# Mutating a minibinder against uracil-DNA glycosylase

Target, uracil-DNA glycosylase: MTITNNSWDALIQREKKKDYLNDLDWALAREYKTKKIYPPKGQIFEALKKTPKENVKVVILGQDPYHGEGQAHGMAFSVNHGVKIPPSLRNMYKELENEYDVPFSRDGNLEDWAKDGVLLLNPILTVEEGKPLSHEKLGWQRFTDEIIDELEKQDQPIVYLLWGSKAR

Starting minibinder: MRDDETPEEFLDRVIELLRGNREVAKLLRLAKRKVERGEGSSIQVVRRGGPYIYVDDDDDDDDDEDFSEELFERQARLLQRKRRR

In silico complex, binder last:
């Protein structure tokens, strides 16, 4: 069974042959078994699943998944339908509202952006409940660096957005 | 990005490709204007351009203080590397 069932599976299969990802998979199995880890295991690669490699036009980089119950579903900044919009996404919406002088109101699920070519990528793809950046050292950044490197090989133009608060 | 294309021209081209999603197009235009105003933000341009980093200047919500400056800077450096030939 393929992980994304799209063009990302070749990269994922390649990385799975490497020791660091084997170690990461082992660590994740223990974490999901013994702790509350987000997103749900089947949604870890949801951003890659929704935005195939050849469709990427914009990459929005976050950091790690939301660490509250019911929030994360595998896409940076995005929350499940009906969930309170978290501060990072609210700030993004507020910036849009202020710049265009029109109300900007919508649900916090950004799947429609993903379907239109926005890769909503956290460099760290899992997190323990209530413990932001708790999985920072599991090896995720090496994996997501490979995603960025693979995108550099694509023929289409790609824009990267790093969204940070108070980065001065 | 094409050899004779400015980063602004490149960004305009991507915005046009995304005109069917008005929210994303607005986001890219906002990022472009912040870069033009010198507000310490940019949009990362892959393939030929230097990276552009969009920086949100708004007050942080005090409910979510999990931002890592170190991780942000690492990502920025990764994106600023020149492509290998």

Nothing here was tested at the bench: the structures and all changes in binding are computer predictions.

## 1. N21L

The binder's Asn21, in the loop after helix 1, hydrogen-bonded to the target's Asp116. With N21L, predicted affinity fell. Leu21 found no lasting partner, probably because a hydrocarbon side chain has no hydrogen bond to offer a carboxylate. The starting design remained the baseline.

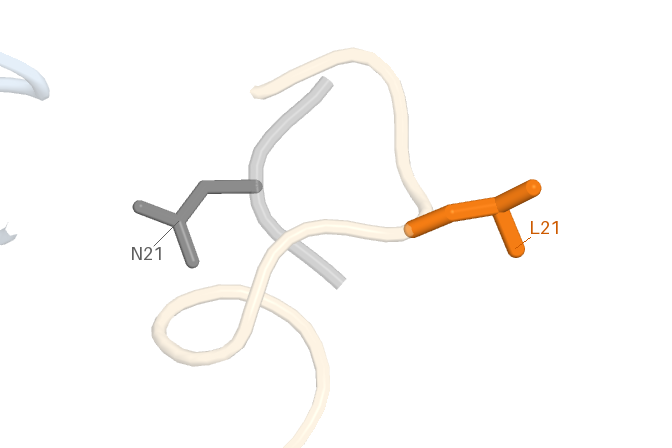
N21L with the old binder overlaid on the new pose, old side chain gray and new orange; target residues, blue in these close-ups, are too distant to appear. Dashes in these pictures mark polar contacts in a single prediction; some don't hold up in repeat predictions, and the text doesn't count them.

## 2. I53V/S68T

Ile53, on binder strand 2, rested against the target's Leu162, and the backbone of loop residue Ser68 hydrogen-bonded to the target's Gln63. This candidate was expected to be a weaker binder and was dropped. The pose shifted, Val53 lost contact and Thr68 only grazed Gln63. Either mutation could have caused the rearrangement.

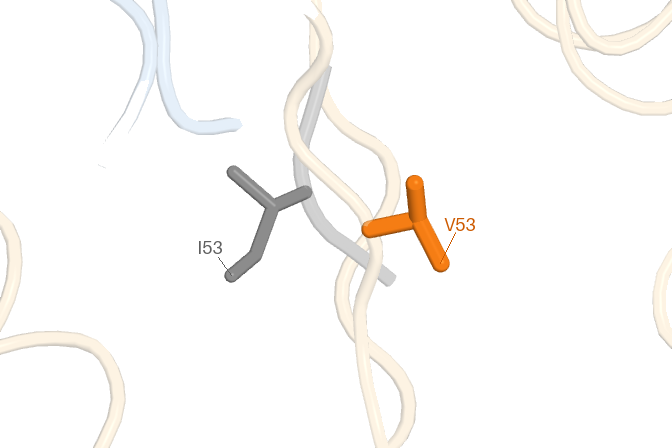
I53V with the old binder overlaid on the new pose, and no target residue near enough to draw.

## 3. P51L/D59Y

Neither Pro51 on binder strand 2 nor Asp59 in the following loop had a lasting target contact. The pair was predicted to be beneficial and became the baseline.

Leu51 formed backbone hydrogen bonds with the target's Ile158 and Tyr160, as in a shared β-sheet. Proline lacks a backbone NH, so replacing it plausibly allowed that pairing. Tyr59 lay against the target's Asn91, Lys94 and Glu95 and hydrogen-bonded to Asn98. Both sites gained contacts, so the credit cannot be assigned to one.

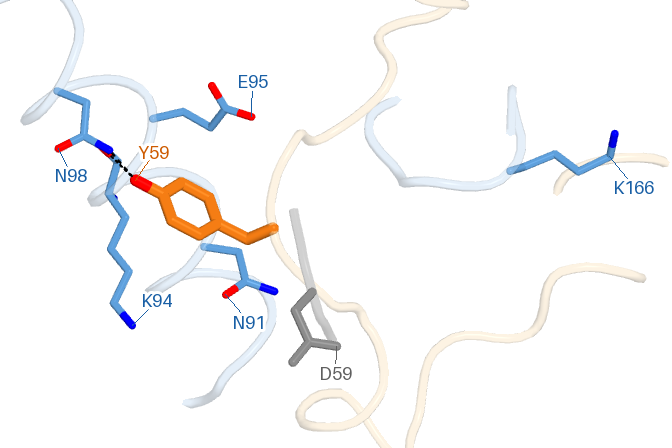
D59Y beside target residues Asn91, Lys94, Glu95, Asn98 and Lys166.

## 4. L51V/D66Y

The binder's Leu51 made the strand pairing just described, while loop residue Asp66 hydrogen-bonded to the target's His67. Predicted affinity stayed about level, and the baseline stood. Val51 kept the backbone link to Tyr160 but not Ile158, and Tyr66 traded His67 for the target's Pro132 and Leu133. New nonpolar contact may have offset the lost hydrogen bonds.

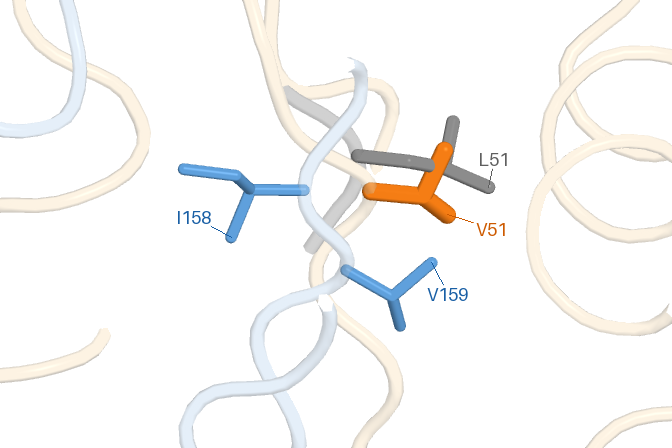
L51V next to the target's Ile158 and Val159.

## 5. Y52L/D57S

On binder strand 2, Tyr52 touched the target's Tyr160 and hydrogen-bonded to Glu152. Loop residue Asp57 paired with the backbone of the target's Gly164, but sat near the negatively charged Glu95. Predicted affinity rose, and both mutations were carried forward.

Leu52 contacted both Tyr160 and Leu162. Ser57 kept the Gly164 pairing and hydrogen-bonded to Glu95. Turning a repulsion into a hydrogen bond is an attractive explanation, though the leucine's fit may also have helped.

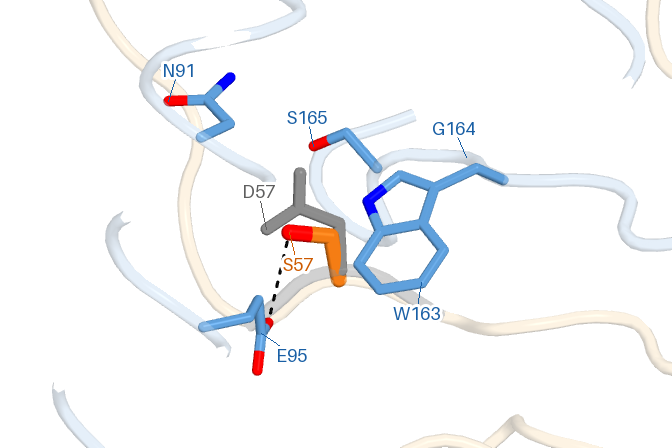
D57S among target residues Asn91, Glu95, Trp163, Gly164 and Ser165.

## 6. L30Y/S68K

Leu30, on binder helix 2, leaned on the target's Glu95, Leu96 and Glu99, and the binder's Ser68 still held Gln63 through its backbone. The combination was predicted to be neutral and was not kept.

Tyr30 added a hydrogen bond to Glu95 and contact with the target's Trp163. Lys68 retained the backbone bond and formed a salt bridge with the target's Glu136. However, the binder's Lys34 lost its salt bridge to Glu95 and its Asp66 let go of His67, perhaps cancelling the gains.

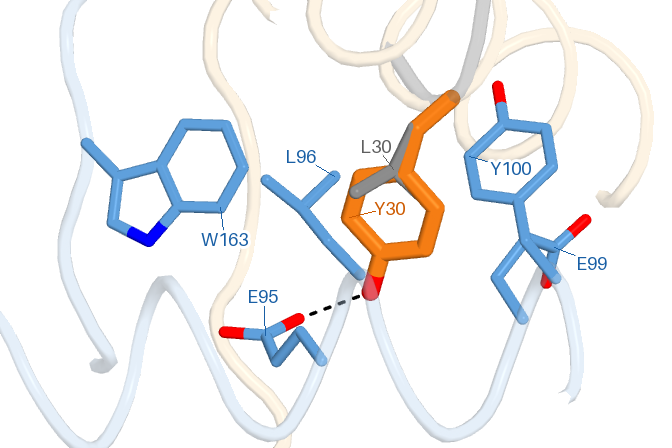
L30Y with the target's Glu95, Leu96, Glu99, Tyr100 and Trp163.

## 7. R48K/R83T

In the binder's loops, Arg48 touched the target's Glu152 and Arg83 just brushed its Asp149. Predicted affinity hardly moved, so the baseline was unchanged. Lys48 only skimmed Glu152, and Thr83 had no lasting partner. Neither arginine had formed a salt bridge, so there was probably little to lose.

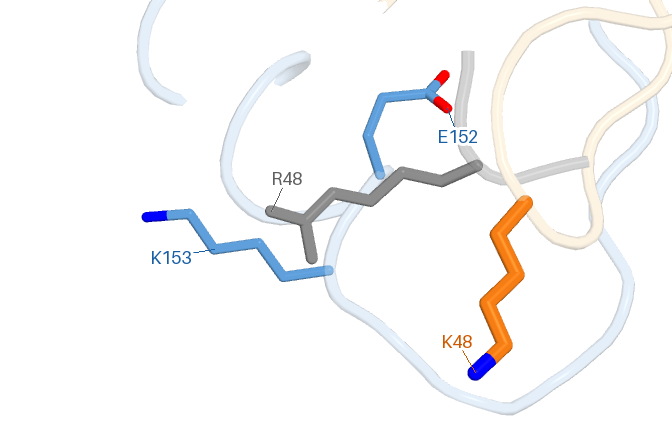
R48K near the target's Glu152 and Lys153.

## 8. F10L/Q75N

Phe10, on binder helix 1, covered the target's Pro157, Ile158 and Val159. Gln75, on helix 3, touched the target's Pro123 and Leu162. This candidate was expected to bind about as well as the baseline and was set aside. Leu10 reached only Pro157, while Asn75 switched to the target's Leu61. The contacts do not explain why the reduced coverage cost so little.

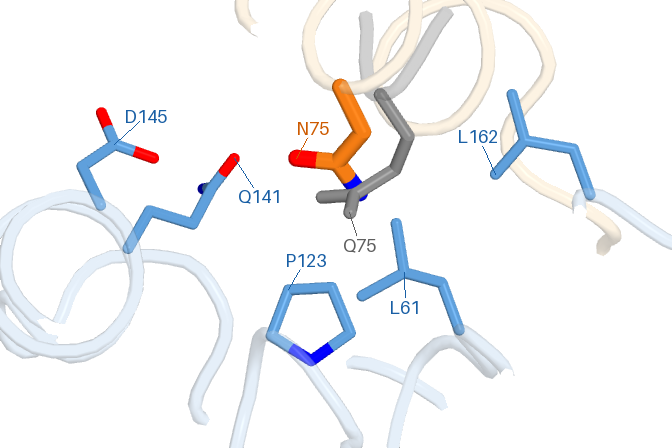
Q75N amid target residues Leu61, Pro123, Gln141, Asp145 and Leu162.

## 9. L30R

The binder's Leu30 still lay beside the target's Glu95, Leu96 and Glu99, a largely acidic patch. L30R was expected to give a stronger binder and became the baseline.

Arg30 formed a salt bridge with Glu95, hydrogen-bonded to that residue's backbone and to Asn98, and kept contact with Leu96. The binder's Lys26 also gained a salt bridge to the target's Glu97. Arginine likely suited the patch by adding a positive charge, which both leucine and tyrosine lack.

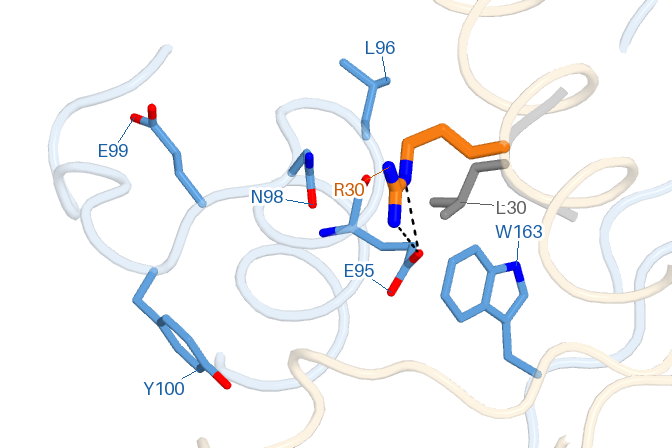
L30R with target residues Glu95, Leu96, Asn98, Glu99, Tyr100 and Trp163.

## 10. I53V/D64E

The binder's Ile53 now touched the target's Val159 and Leu161 and paired with the backbone of Tyr160 and Leu162. Loop residue Asp64 grazed the target's Pro87 and Ser88. The mutations were predicted to be deleterious and were discarded.

Val53 kept the same contacts, and Glu64 only brushed Pro87, so the mutated sites explain little. Elsewhere, the binder's Asp61 lost a salt bridge to the target's Lys94, which may reflect a disturbed loop.

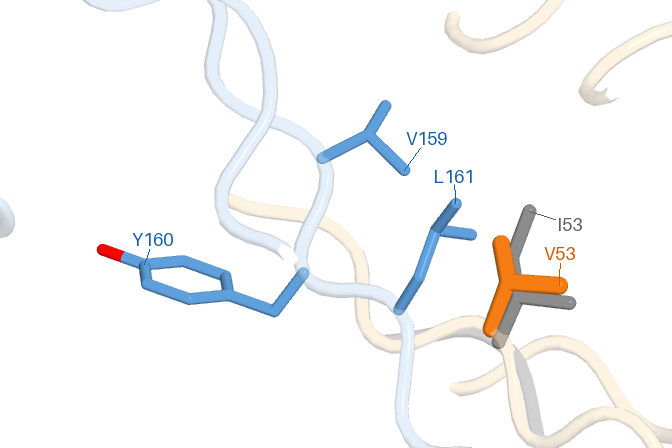
I53V alongside the target's Val159, Tyr160 and Leu161.

## 11. L52F/L71G

Leu52 on binder strand 2 touched the target's Tyr160, and Leu71 on helix 3 sat against the target's Gln63 and Pro123. Predicted affinity dropped, and the baseline held. Phe52 still met Tyr160, but Gly71 scarcely reached Gln63 and lost Pro123. Glycine removes the side chain and tends to destabilize helices, making it the likelier cause, although it was not tested alone.

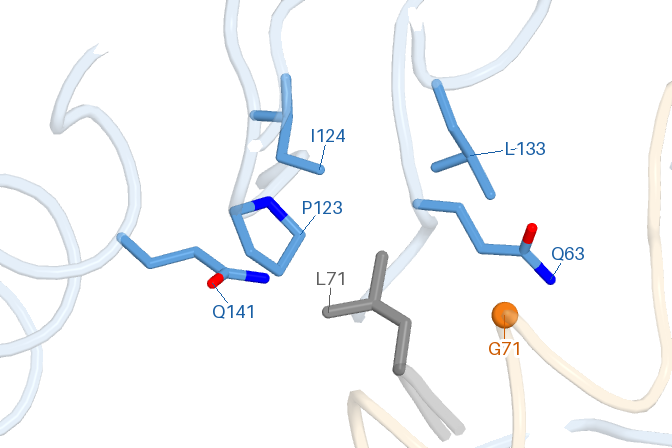
L71G facing target residues Gln63, Pro123, Ile124, Leu133 and Gln141.

## 12. F10L/R74E/Q75N

The binder's Phe10 covered the target's Pro157 to Val159, and its Gln75 touched Pro123. Arg74, on helix 3, hydrogen-bonded to the target's Gln141 and formed a salt bridge with Asp145. This candidate was expected to be a weaker binder and was not adopted.

Leu10 again reached only Pro157, and Asn75 met the target's Leu61 and Gly62. Glu74 kept a bond to Gln141 but lost the salt bridge. Since F10L/Q75N had looked neutral, albeit before L30R, the charge reversal near Asp145 is the main suspect.

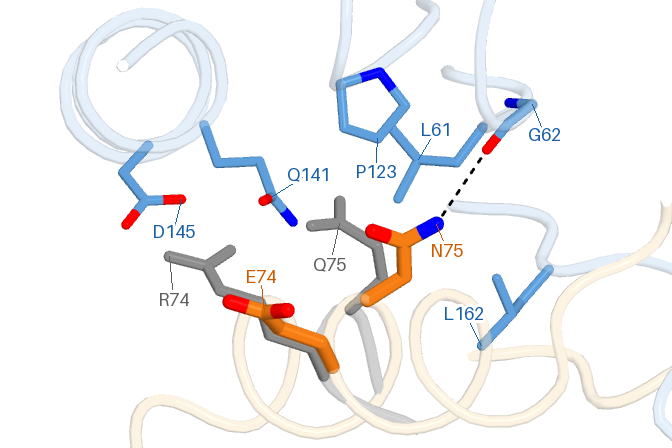
R74E/Q75N with the target's Leu61, Gly62, Pro123, Gln141, Asp145 and Leu162.

## 13. L17E

Leu17, on binder helix 1, nestled against the target's Lys57 and Pro157. L17E was predicted to be deleterious, so leucine stayed. Glu17 touched Lys57 without forming a salt bridge and lost Pro157, as did the binder's Arg13 and Val14. A carboxylate at this nonpolar contact seems to have loosened the neighboring helix turn too.

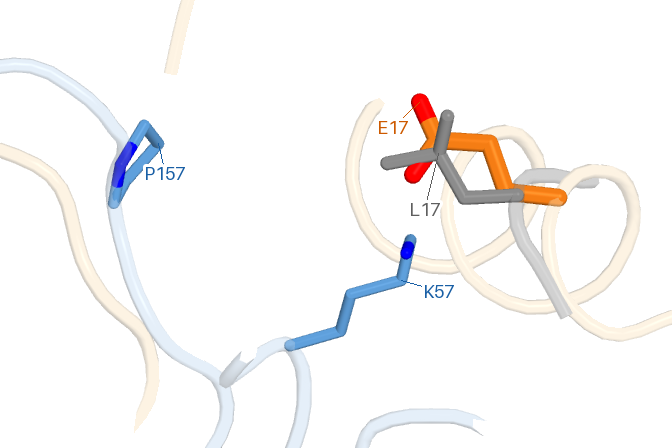
L17E beside the target's Lys57 and Pro157.

## 14. D62E/E69L/L79V

The binder's loop residue Asp62 formed salt bridges with the target's Arg90 and Lys94, touched Pro87 and made a backbone hydrogen bond to Asn91. On helix 3, Glu69 grazed the target's Ser165 and Ala167, and Leu79 touched Tyr160. Predicted affinity fell, leaving the baseline in place.

Val79 retained Tyr160, but neither Glu62 nor Leu69 had a lasting contact. Losing the Asp62 network is the most plausible cause, which would mean that side-chain length mattered as well as charge.

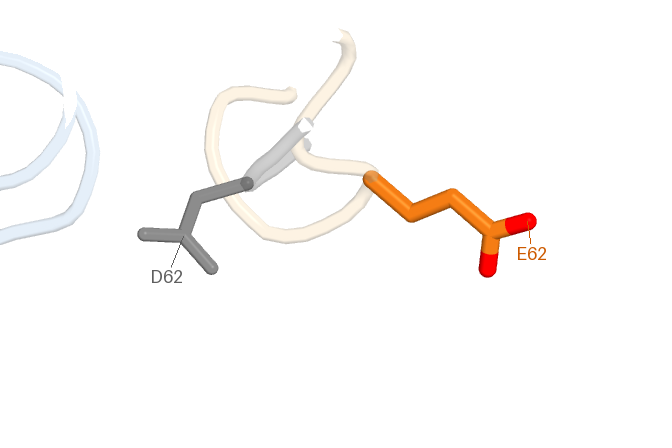
D62E with the old binder overlaid on the new pose, and no target residue within drawing range.

## 15. I53V/D56R/Y59I

On binder strand 2, Ile53 ran along the target's Val159 to Leu162, and Asp56 just brushed Ser165 and Arg168. The binder's Tyr59 spread over the target's Lys94, Glu95 and Asn98 to Tyr100. The result was expected to be a stronger binder and became the baseline.

Val53 preserved the strand contacts, and Arg56 hydrogen-bonded to the backbone of Ser165. Ile59 covered only Lys94 and Glu95 but made a backbone hydrogen bond to the latter. I53V had appeared in two candidates predicted to be weaker, so the gain more likely came from position 56, 59 or both.

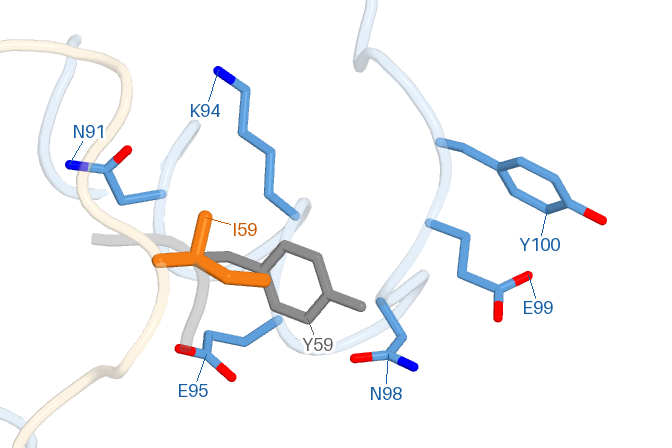
Y59I near target residues Asn91, Lys94, Glu95, Asn98, Glu99 and Tyr100.

## 16. K34N/D66Y

Lys34, on binder helix 2, formed a salt bridge with the target's Glu95 and lay against Trp163. The binder's Asp66 hydrogen-bonded to the target's His67 and touched Pro132. Predicted affinity fell sharply, and the pair was rejected.

Asn34 hardly reached either partner, and the binder's Ser57 and Asp58 also lost their hydrogen bonds to Glu95. Tyr66 contacted Pro132 and Leu133 and made a backbone bond to the target's Gln63. D66Y had been part of a neutral pair on an earlier baseline, which points to K34N and the unravelled Glu95 network without proving it.

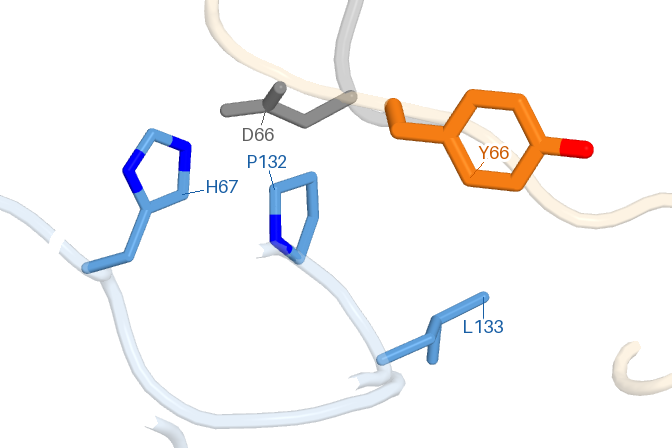
D66Y with the target's His67, Pro132 and Leu133.

## The final design and what the predictions favor

Candidate 15 was the best overall, expected to be a much stronger binder than the start, with a confidently modelled interface. Relative to the start it carried L30R/P51L/Y52L/I53V/D56R/D57S/D59I.

Final sequence: MRDDETPEEFLDRVIELLRGNREVAKLLRRAKRKVERGEGSSIQVVRRGGLLVYVRSDIDDDDDEDFSEELFERQARLLQRKRRR

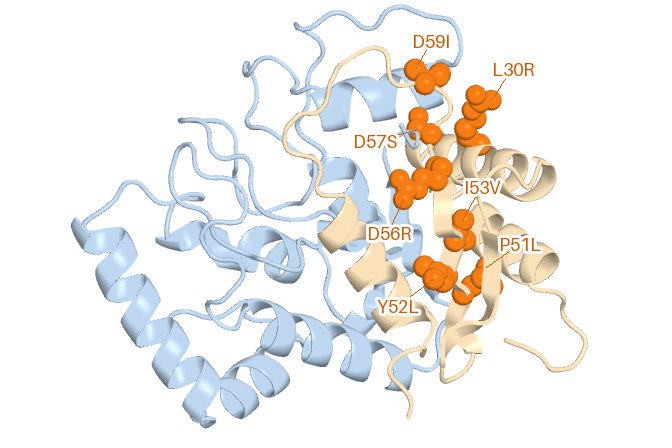
The final complex, with the target pale blue, the binder pale orange and side chains that differ from the start as orange spheres.

The predictions favored a binder strand paired with the target's Ile158 to Gly164, with aliphatic side chains at binder positions 51 to 53 and no proline at 51. Around the target's Glu95 and Asn98 they favored positive charges and hydrogen-bond donors: the binder's Arg30, Lys34 and Ser57. The binder's Arg56 and Ile59 were favored as part of a group.

Elsewhere, the modelled interface relied on the binder's Leu17 against Pro157 and its Leu71 against Gln63 for nonpolar contact. Its polar anchors were Asn21 for the target's Asp116, the short acidic Asp62 for Arg90 and Lys94, and the basic Arg74 for the acidic surface around Gln141.

The predictions argued against leucine at binder position 21 and glutamate at 17, each tested alone. Less certainly, because the mutations came in groups, they disfavored an acid at 57 or 74, a longer acid at 62, glycine at 71 and, above all, giving up Lys34.